Residue replacements in a nanobody against a bacterial DUF59 protein

The target was a bacterial DUF59 domain-containing protein: MNEQLENKVWDVLKSVYDPELPVNIVELGLIYKVAVDGQGAAKIVMTLTSPTCAVAEILPRIVETKAKSVEGITNVEVEITWDPPWTKDRMSHLAKVALNLL

The starting nanobody, numbered sequentially along its chain, was: EVQLVESGGGLVQPGGSLRLSCVGSGRTVSTYSMGWYRQAPGQEPEFLARITTADLTIYADSVKGRFTISRDLAKSTVYLQMDYLKPEDTAVYYCNAWSFYGGVDAWGQGTQVTVSS

All structures and outcomes were computed rather than measured, with each effect judged by comparing predicted interfaces.

Round 1 made the replacement I58Y in the nanobody's CDR2, where isoleucine lay against target K88 and L101. Predicted affinity was much lower, and the starting sequence remained the working design. The variant could not be placed reliably on the target. A rigid aromatic ring probably did not fit the space used by the compact, branched isoleucine.

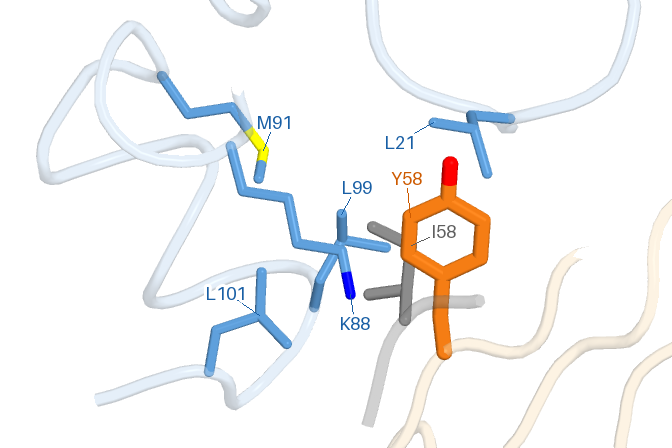
I58Y near target K88, L99 and L101, with the old side chain gray, the new one orange and target residues blue. In every panel, a dashed line is a polar contact in that particular model; only those that persist from model to model count as bonds in the text.

Round 2 combined D55G in CDR2 with F100P in CDR3. D55 had no consistent partner, while F100 rested on target Y17 and P19 and formed a backbone-to-backbone hydrogen bond with P19. Predicted affinity was essentially unchanged, and neither replacement was kept. G55 also lacked a partner, and P100 retained only the packing against P19. The phenyl ring and hydrogen bond seemed dispensable, unless the glycine offset their loss.

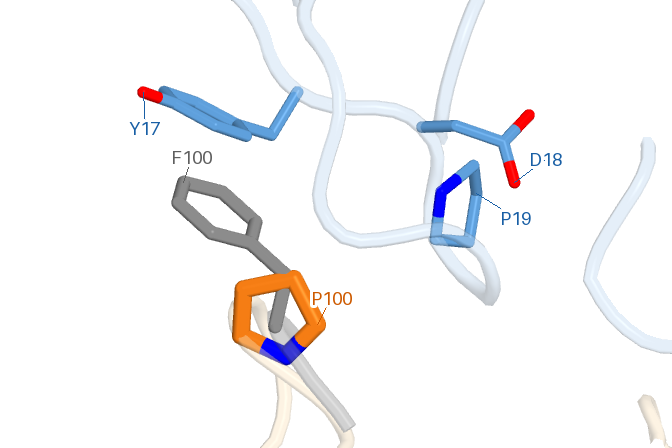
F100P beside target Y17, D18 and P19.

In round 3, A54L in CDR2 accompanied Y101F in CDR3. The alanine grazed target S50 and T52, and the tyrosine made no lasting contact. The pair gave lower predicted affinity and was dropped. No dependable binding position emerged, so added bulk at 54 could not be separated from loss of the hydroxyl at 101.

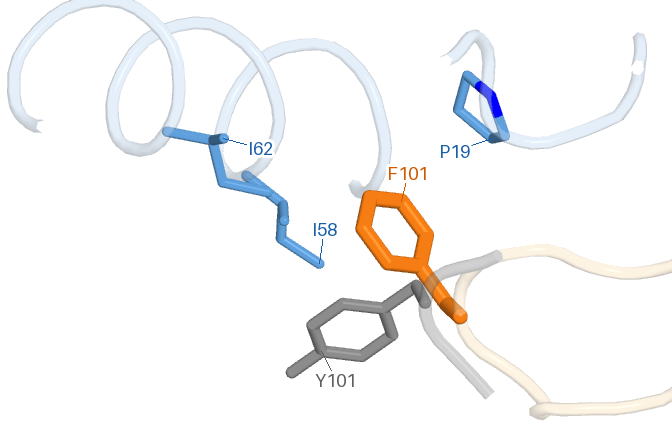
Y101F with target P19, I58 and I62.

Round 4 tested L56Q, at a CDR2 leucine nestled among target T49, W86 and K88. Predicted affinity fell sharply, and the leucine stayed. The complex became too uncertain to assign contacts. A tryptophan ring, a threonine methyl and the hydrocarbon stem of a lysine can form a nonpolar site, which probably suited a polar amide poorly.

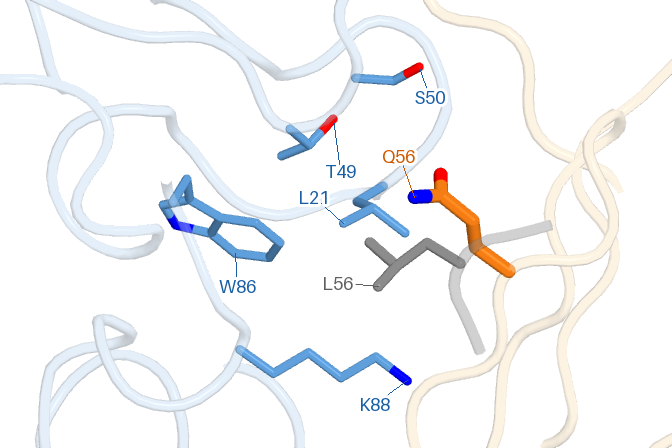
L56Q among target T49, W86 and K88.

Round 5 paired T53H in CDR2 with W98I in CDR3. T53 lay against target E20 and hydrogen-bonded to it through both backbone and side chain, while W98 covered target E20 and P22. This variant had far lower predicted affinity and was set aside. It had no well-defined pose. Both replacements altered the surroundings of E20, and either could have been responsible.

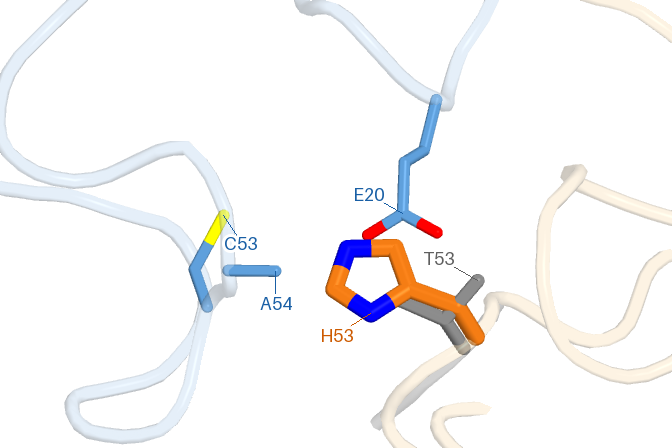
T53H, overlaid on the earlier pose, near target E20, C53 and A54.

Round 6 introduced S33P in CDR1 and Y101E in CDR3. The serine touched target E20 and hydrogen-bonded to its backbone; the tyrosine had no regular partner. Predicted affinity dropped steeply, and both were discarded. The nanobody's placement was unresolved. Proline could not supply the serine's hydrogen bond, and glutamate put a charge in place of a ring, but their effects were not separable.

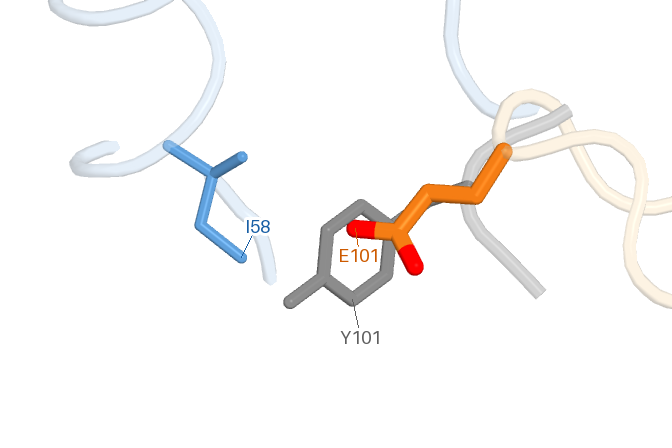
Y101E, overlaid on the earlier pose, with target I58.

Round 7 made T53Y alone, at the threonine hydrogen-bonded to target E20. The result was lower predicted affinity, so threonine was retained. No trustworthy pose was found. Tyrosine also carries a hydroxyl, but at the far end of a ring, probably too distant from the backbone to hold the glutamate as threonine did.

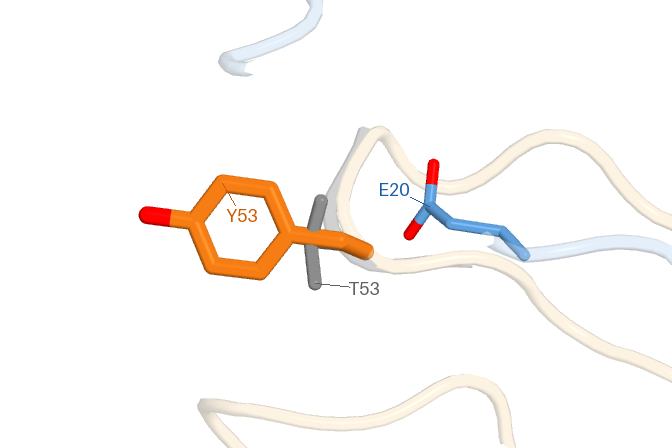
T53Y beside target E20.

The replacement in round 8 was F100R, at the CDR3 phenylalanine lying over target Y17 and P19. Predicted affinity was higher, and the variant became the working design. Arginine preserved the packing against both residues and the backbone hydrogen bond to P19, so the contacts did not explain the gain. A positive charge may have suited a loop bearing target D18 and E20, although no salt bridge was identified.

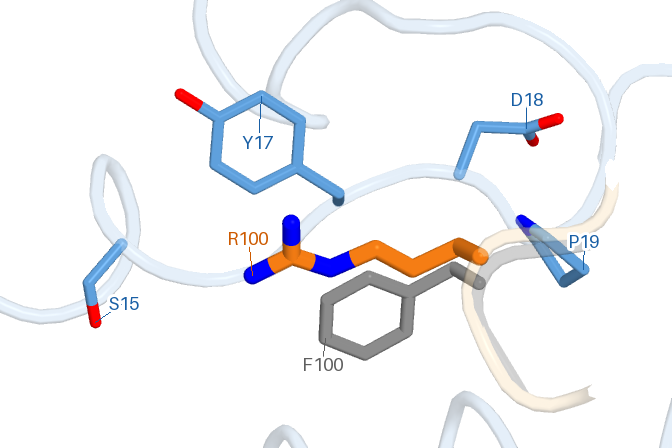
F100R with target S15, Y17, D18 and P19.

Round 9 tested R50G, at a CDR2 arginine that leaned on target L21. Predicted affinity was far lower than for the working design, which kept its arginine. The variant found no settled position. Glycine presumably left L21 uncovered and may also have loosened the start of CDR2.

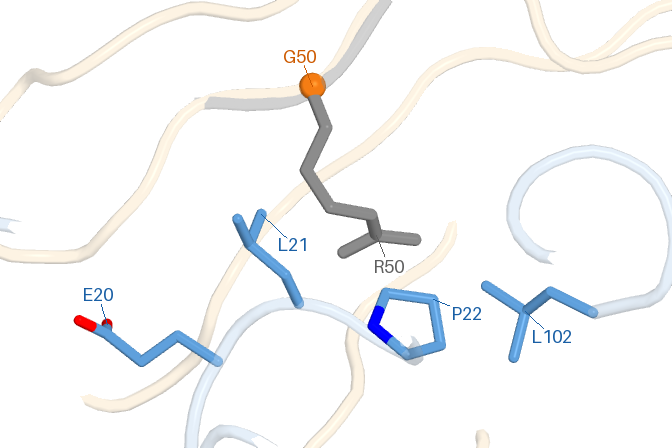
R50G, overlaid on the earlier pose, near target E20, L21, P22 and L102.

Round 10 made D105N in CDR3, where aspartate brushed target L102. Predicted affinity rose, and N105 joined R100 in the working design. The asparagine made the same marginal contact, leaving no visible cause. A neutral amide may have been easier to accommodate than a carboxylate beside a leucine at the target's C-terminus.

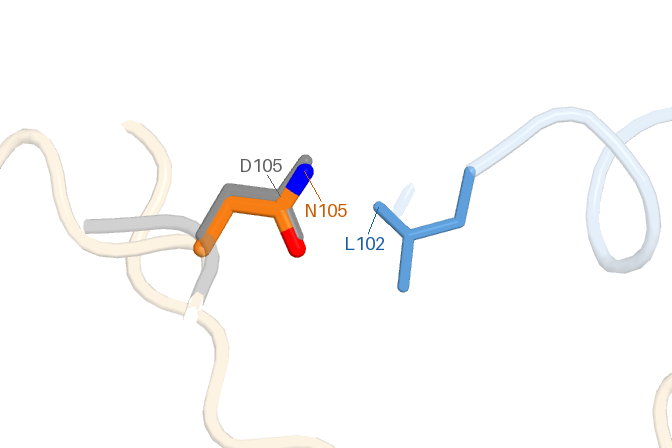
D105N beside target L102.

Round 11 combined T57Y and I58Y in CDR2. The backbone of T57 hydrogen-bonded to target K88, and I58 lay against the same lysine. Much lower predicted affinity followed, and neither was adopted. The nanobody shifted, with Y58 meeting target L21, P22 and L99, and Y57 only skimming target L101. Nanobody A54 gained contact with target T49 and S50, and nanobody Y59 a backbone hydrogen bond to target N100. However, nanobody S33 lost its bond to target E20, and framework Y37 lost its hold on target L99 and L102. The new contacts apparently did not compensate for the displaced ones.

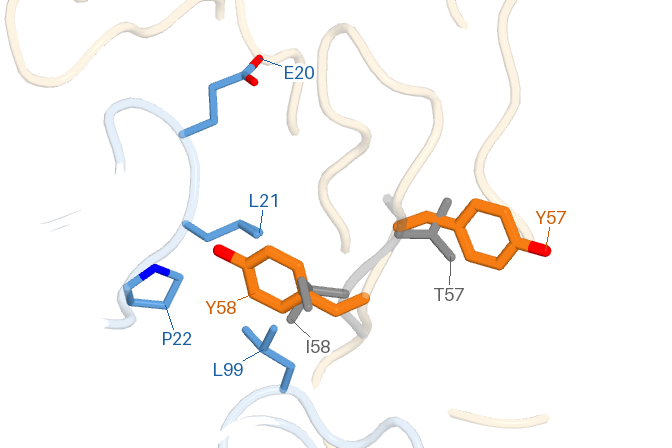
I58Y and T57Y, with the old binder overlaid on the new pose, near target E20, L21, P22 and L99.

In round 12, R50W and L56H replaced the CDR2 residues touching target L21 and the target's T49, W86 and K88 site, respectively. Predicted affinity decreased greatly, and the working design stood. No credible arrangement was obtained. Flat rings may have fitted poorly where aliphatic chains had lain, though neither replacement could be blamed individually.

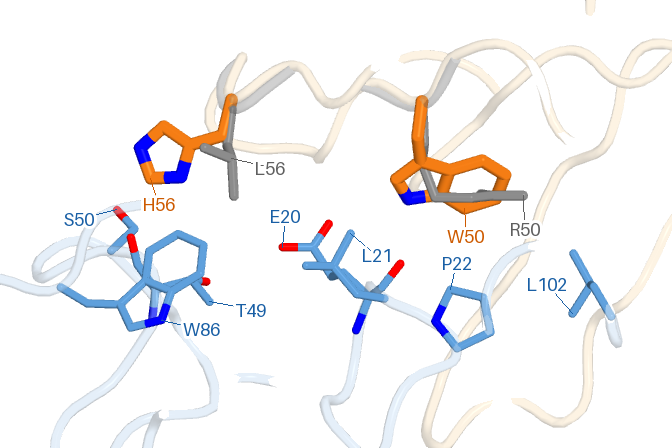
L56H and R50W, overlaid on the earlier pose, with target L21, T49, S50 and W86.

Round 13 tested W98I alone. In the working design, this tryptophan spanned target E20, P22 and L102. Predicted affinity was much lower, and the replacement was rejected. The pose was again indeterminate. Hydrophobicity alone seemed insufficient, probably because isoleucine lacked the broad face that an aromatic ring offers to a proline.

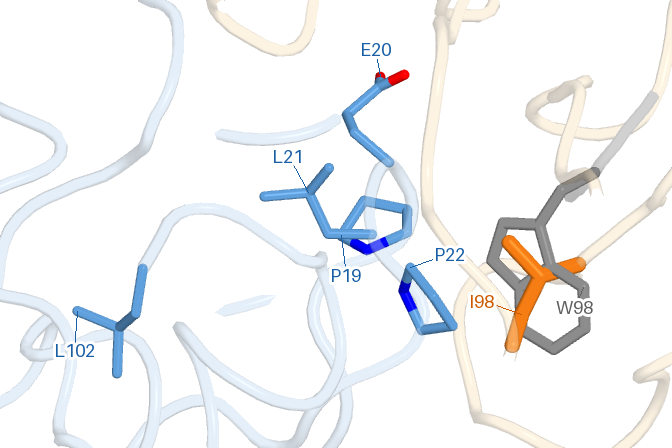
W98I near target E20, P22 and L102.

Round 14 made L56F, at the leucine between target T49, W86 and K88. Predicted affinity declined markedly, and leucine was kept. Phenylalanine still reached W86 and K88 but lost T49, and nanobody T52 came away from target L21. Taken with the glutamine result, this suggested a site selective for shape as well as nonpolar character.

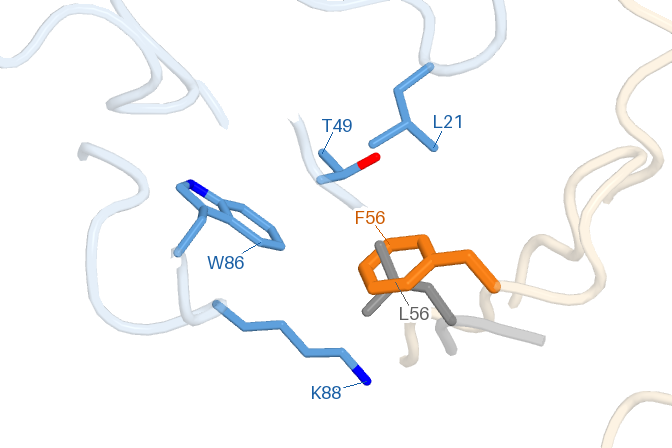
L56F with target L21, T49, W86 and K88.

Round 15 paired A54S with W98Y. The alanine lightly touched target S50 and T52, and the tryptophan covered target E20, P22 and L102. Predicted affinity was much higher, and both entered the working design. S54 remained peripheral, now also grazing target C53, while Y98 kept the tryptophan's partners. Elsewhere in CDR3, Y101 gained packing against target Y17, and N105 closed on target L102. A smaller aromatic ring may have let the loop settle, but the serine's share could not be separated.

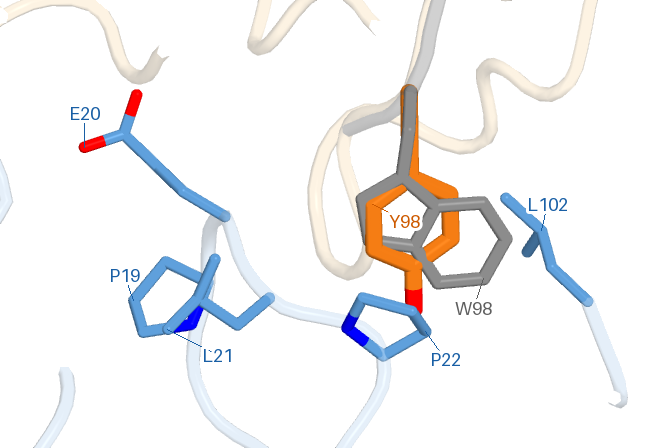
W98Y near target E20, P22 and L102.

Round 16 tested Y101F alone. By then, this CDR3 tyrosine lay against target Y17, P19 and I62 and hydrogen-bonded to the backbone of Y17. The variant showed far lower predicted affinity and was not retained. Phenylalanine touched target P19, V55, I58 and I62, but lost both the hydrogen bond and the packing with Y17. The hydroxyl probably anchored the ring in a way that additional nonpolar contact could not replace.

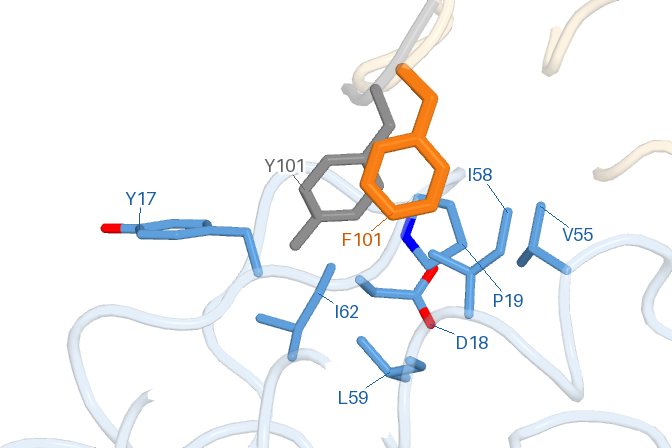
Y101F among target Y17, P19, V55, I58 and I62.

Round 17 made L56P, again at the leucine contacting target T49, W86 and K88. Predicted affinity was sharply lower, leaving the working design unaltered. Proline only brushed target T49 and S50, and a new hydrogen bond from nanobody S54 to target S50 did not make up the difference. The short ring was probably unable to reach W86 and K88.

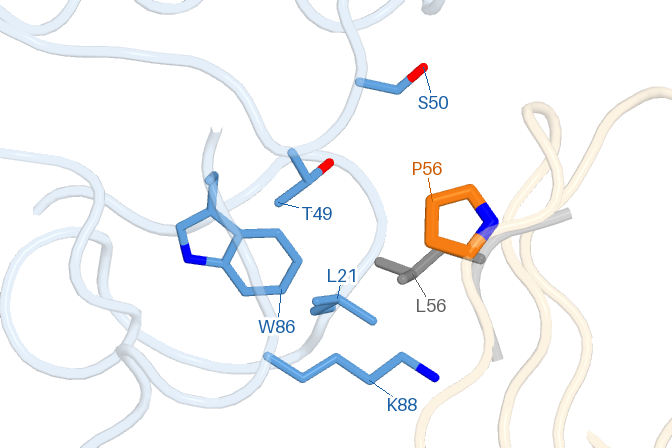
L56P with target T49, S50, W86 and K88.

The best design carried A54S, W98Y, F100R and D105N, with a confidently modelled interface and much higher predicted affinity than the starting nanobody. Its sequence was: EVQLVESGGGLVQPGGSLRLSCVGSGRTVSTYSMGWYRQAPGQEPEFLARITTSDLTIYADSVKGRFTISRDLAKSTVYLQMDYLKPEDTAVYYCNAYSRYGGVNAWGQGTQVTVSS

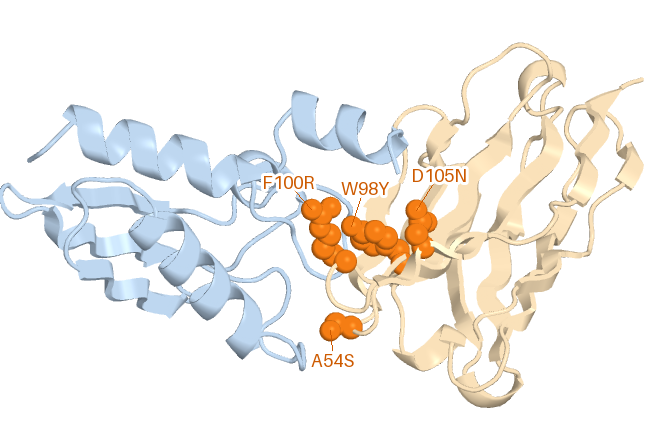
The final complex, with the target pale blue, the nanobody pale orange and side chains differing from the start as orange spheres.

Overall, the predictions favored a close fit around the target loop from Y17 to P22. Small hydroxyl-bearing residues at nanobody 33 and 53 held target E20, while nanobody R50 and T52 covered target L21. Position 98 called for an aromatic ring over target P22, with tyrosine appearing in the best design alongside S54. Position 101 needed tyrosine's hydroxyl as well as its ring. Arginine was preferred to phenylalanine at 100, and asparagine to aspartate at 105.

On either side of that loop, the predictions favored leucine at nanobody 56 against target T49, W86 and K88, with the backbone of T57 and the side chain of I58 also engaging that lysine. Framework Y37, F47 and W107, which were never varied, met the target's C-terminal L99, N100 and L102. The changes to avoid were tyrosine at nanobody 53 or 58, glycine at 50, isoleucine at 98, phenylalanine at 101, and a polar, aromatic or shortened side chain at 56.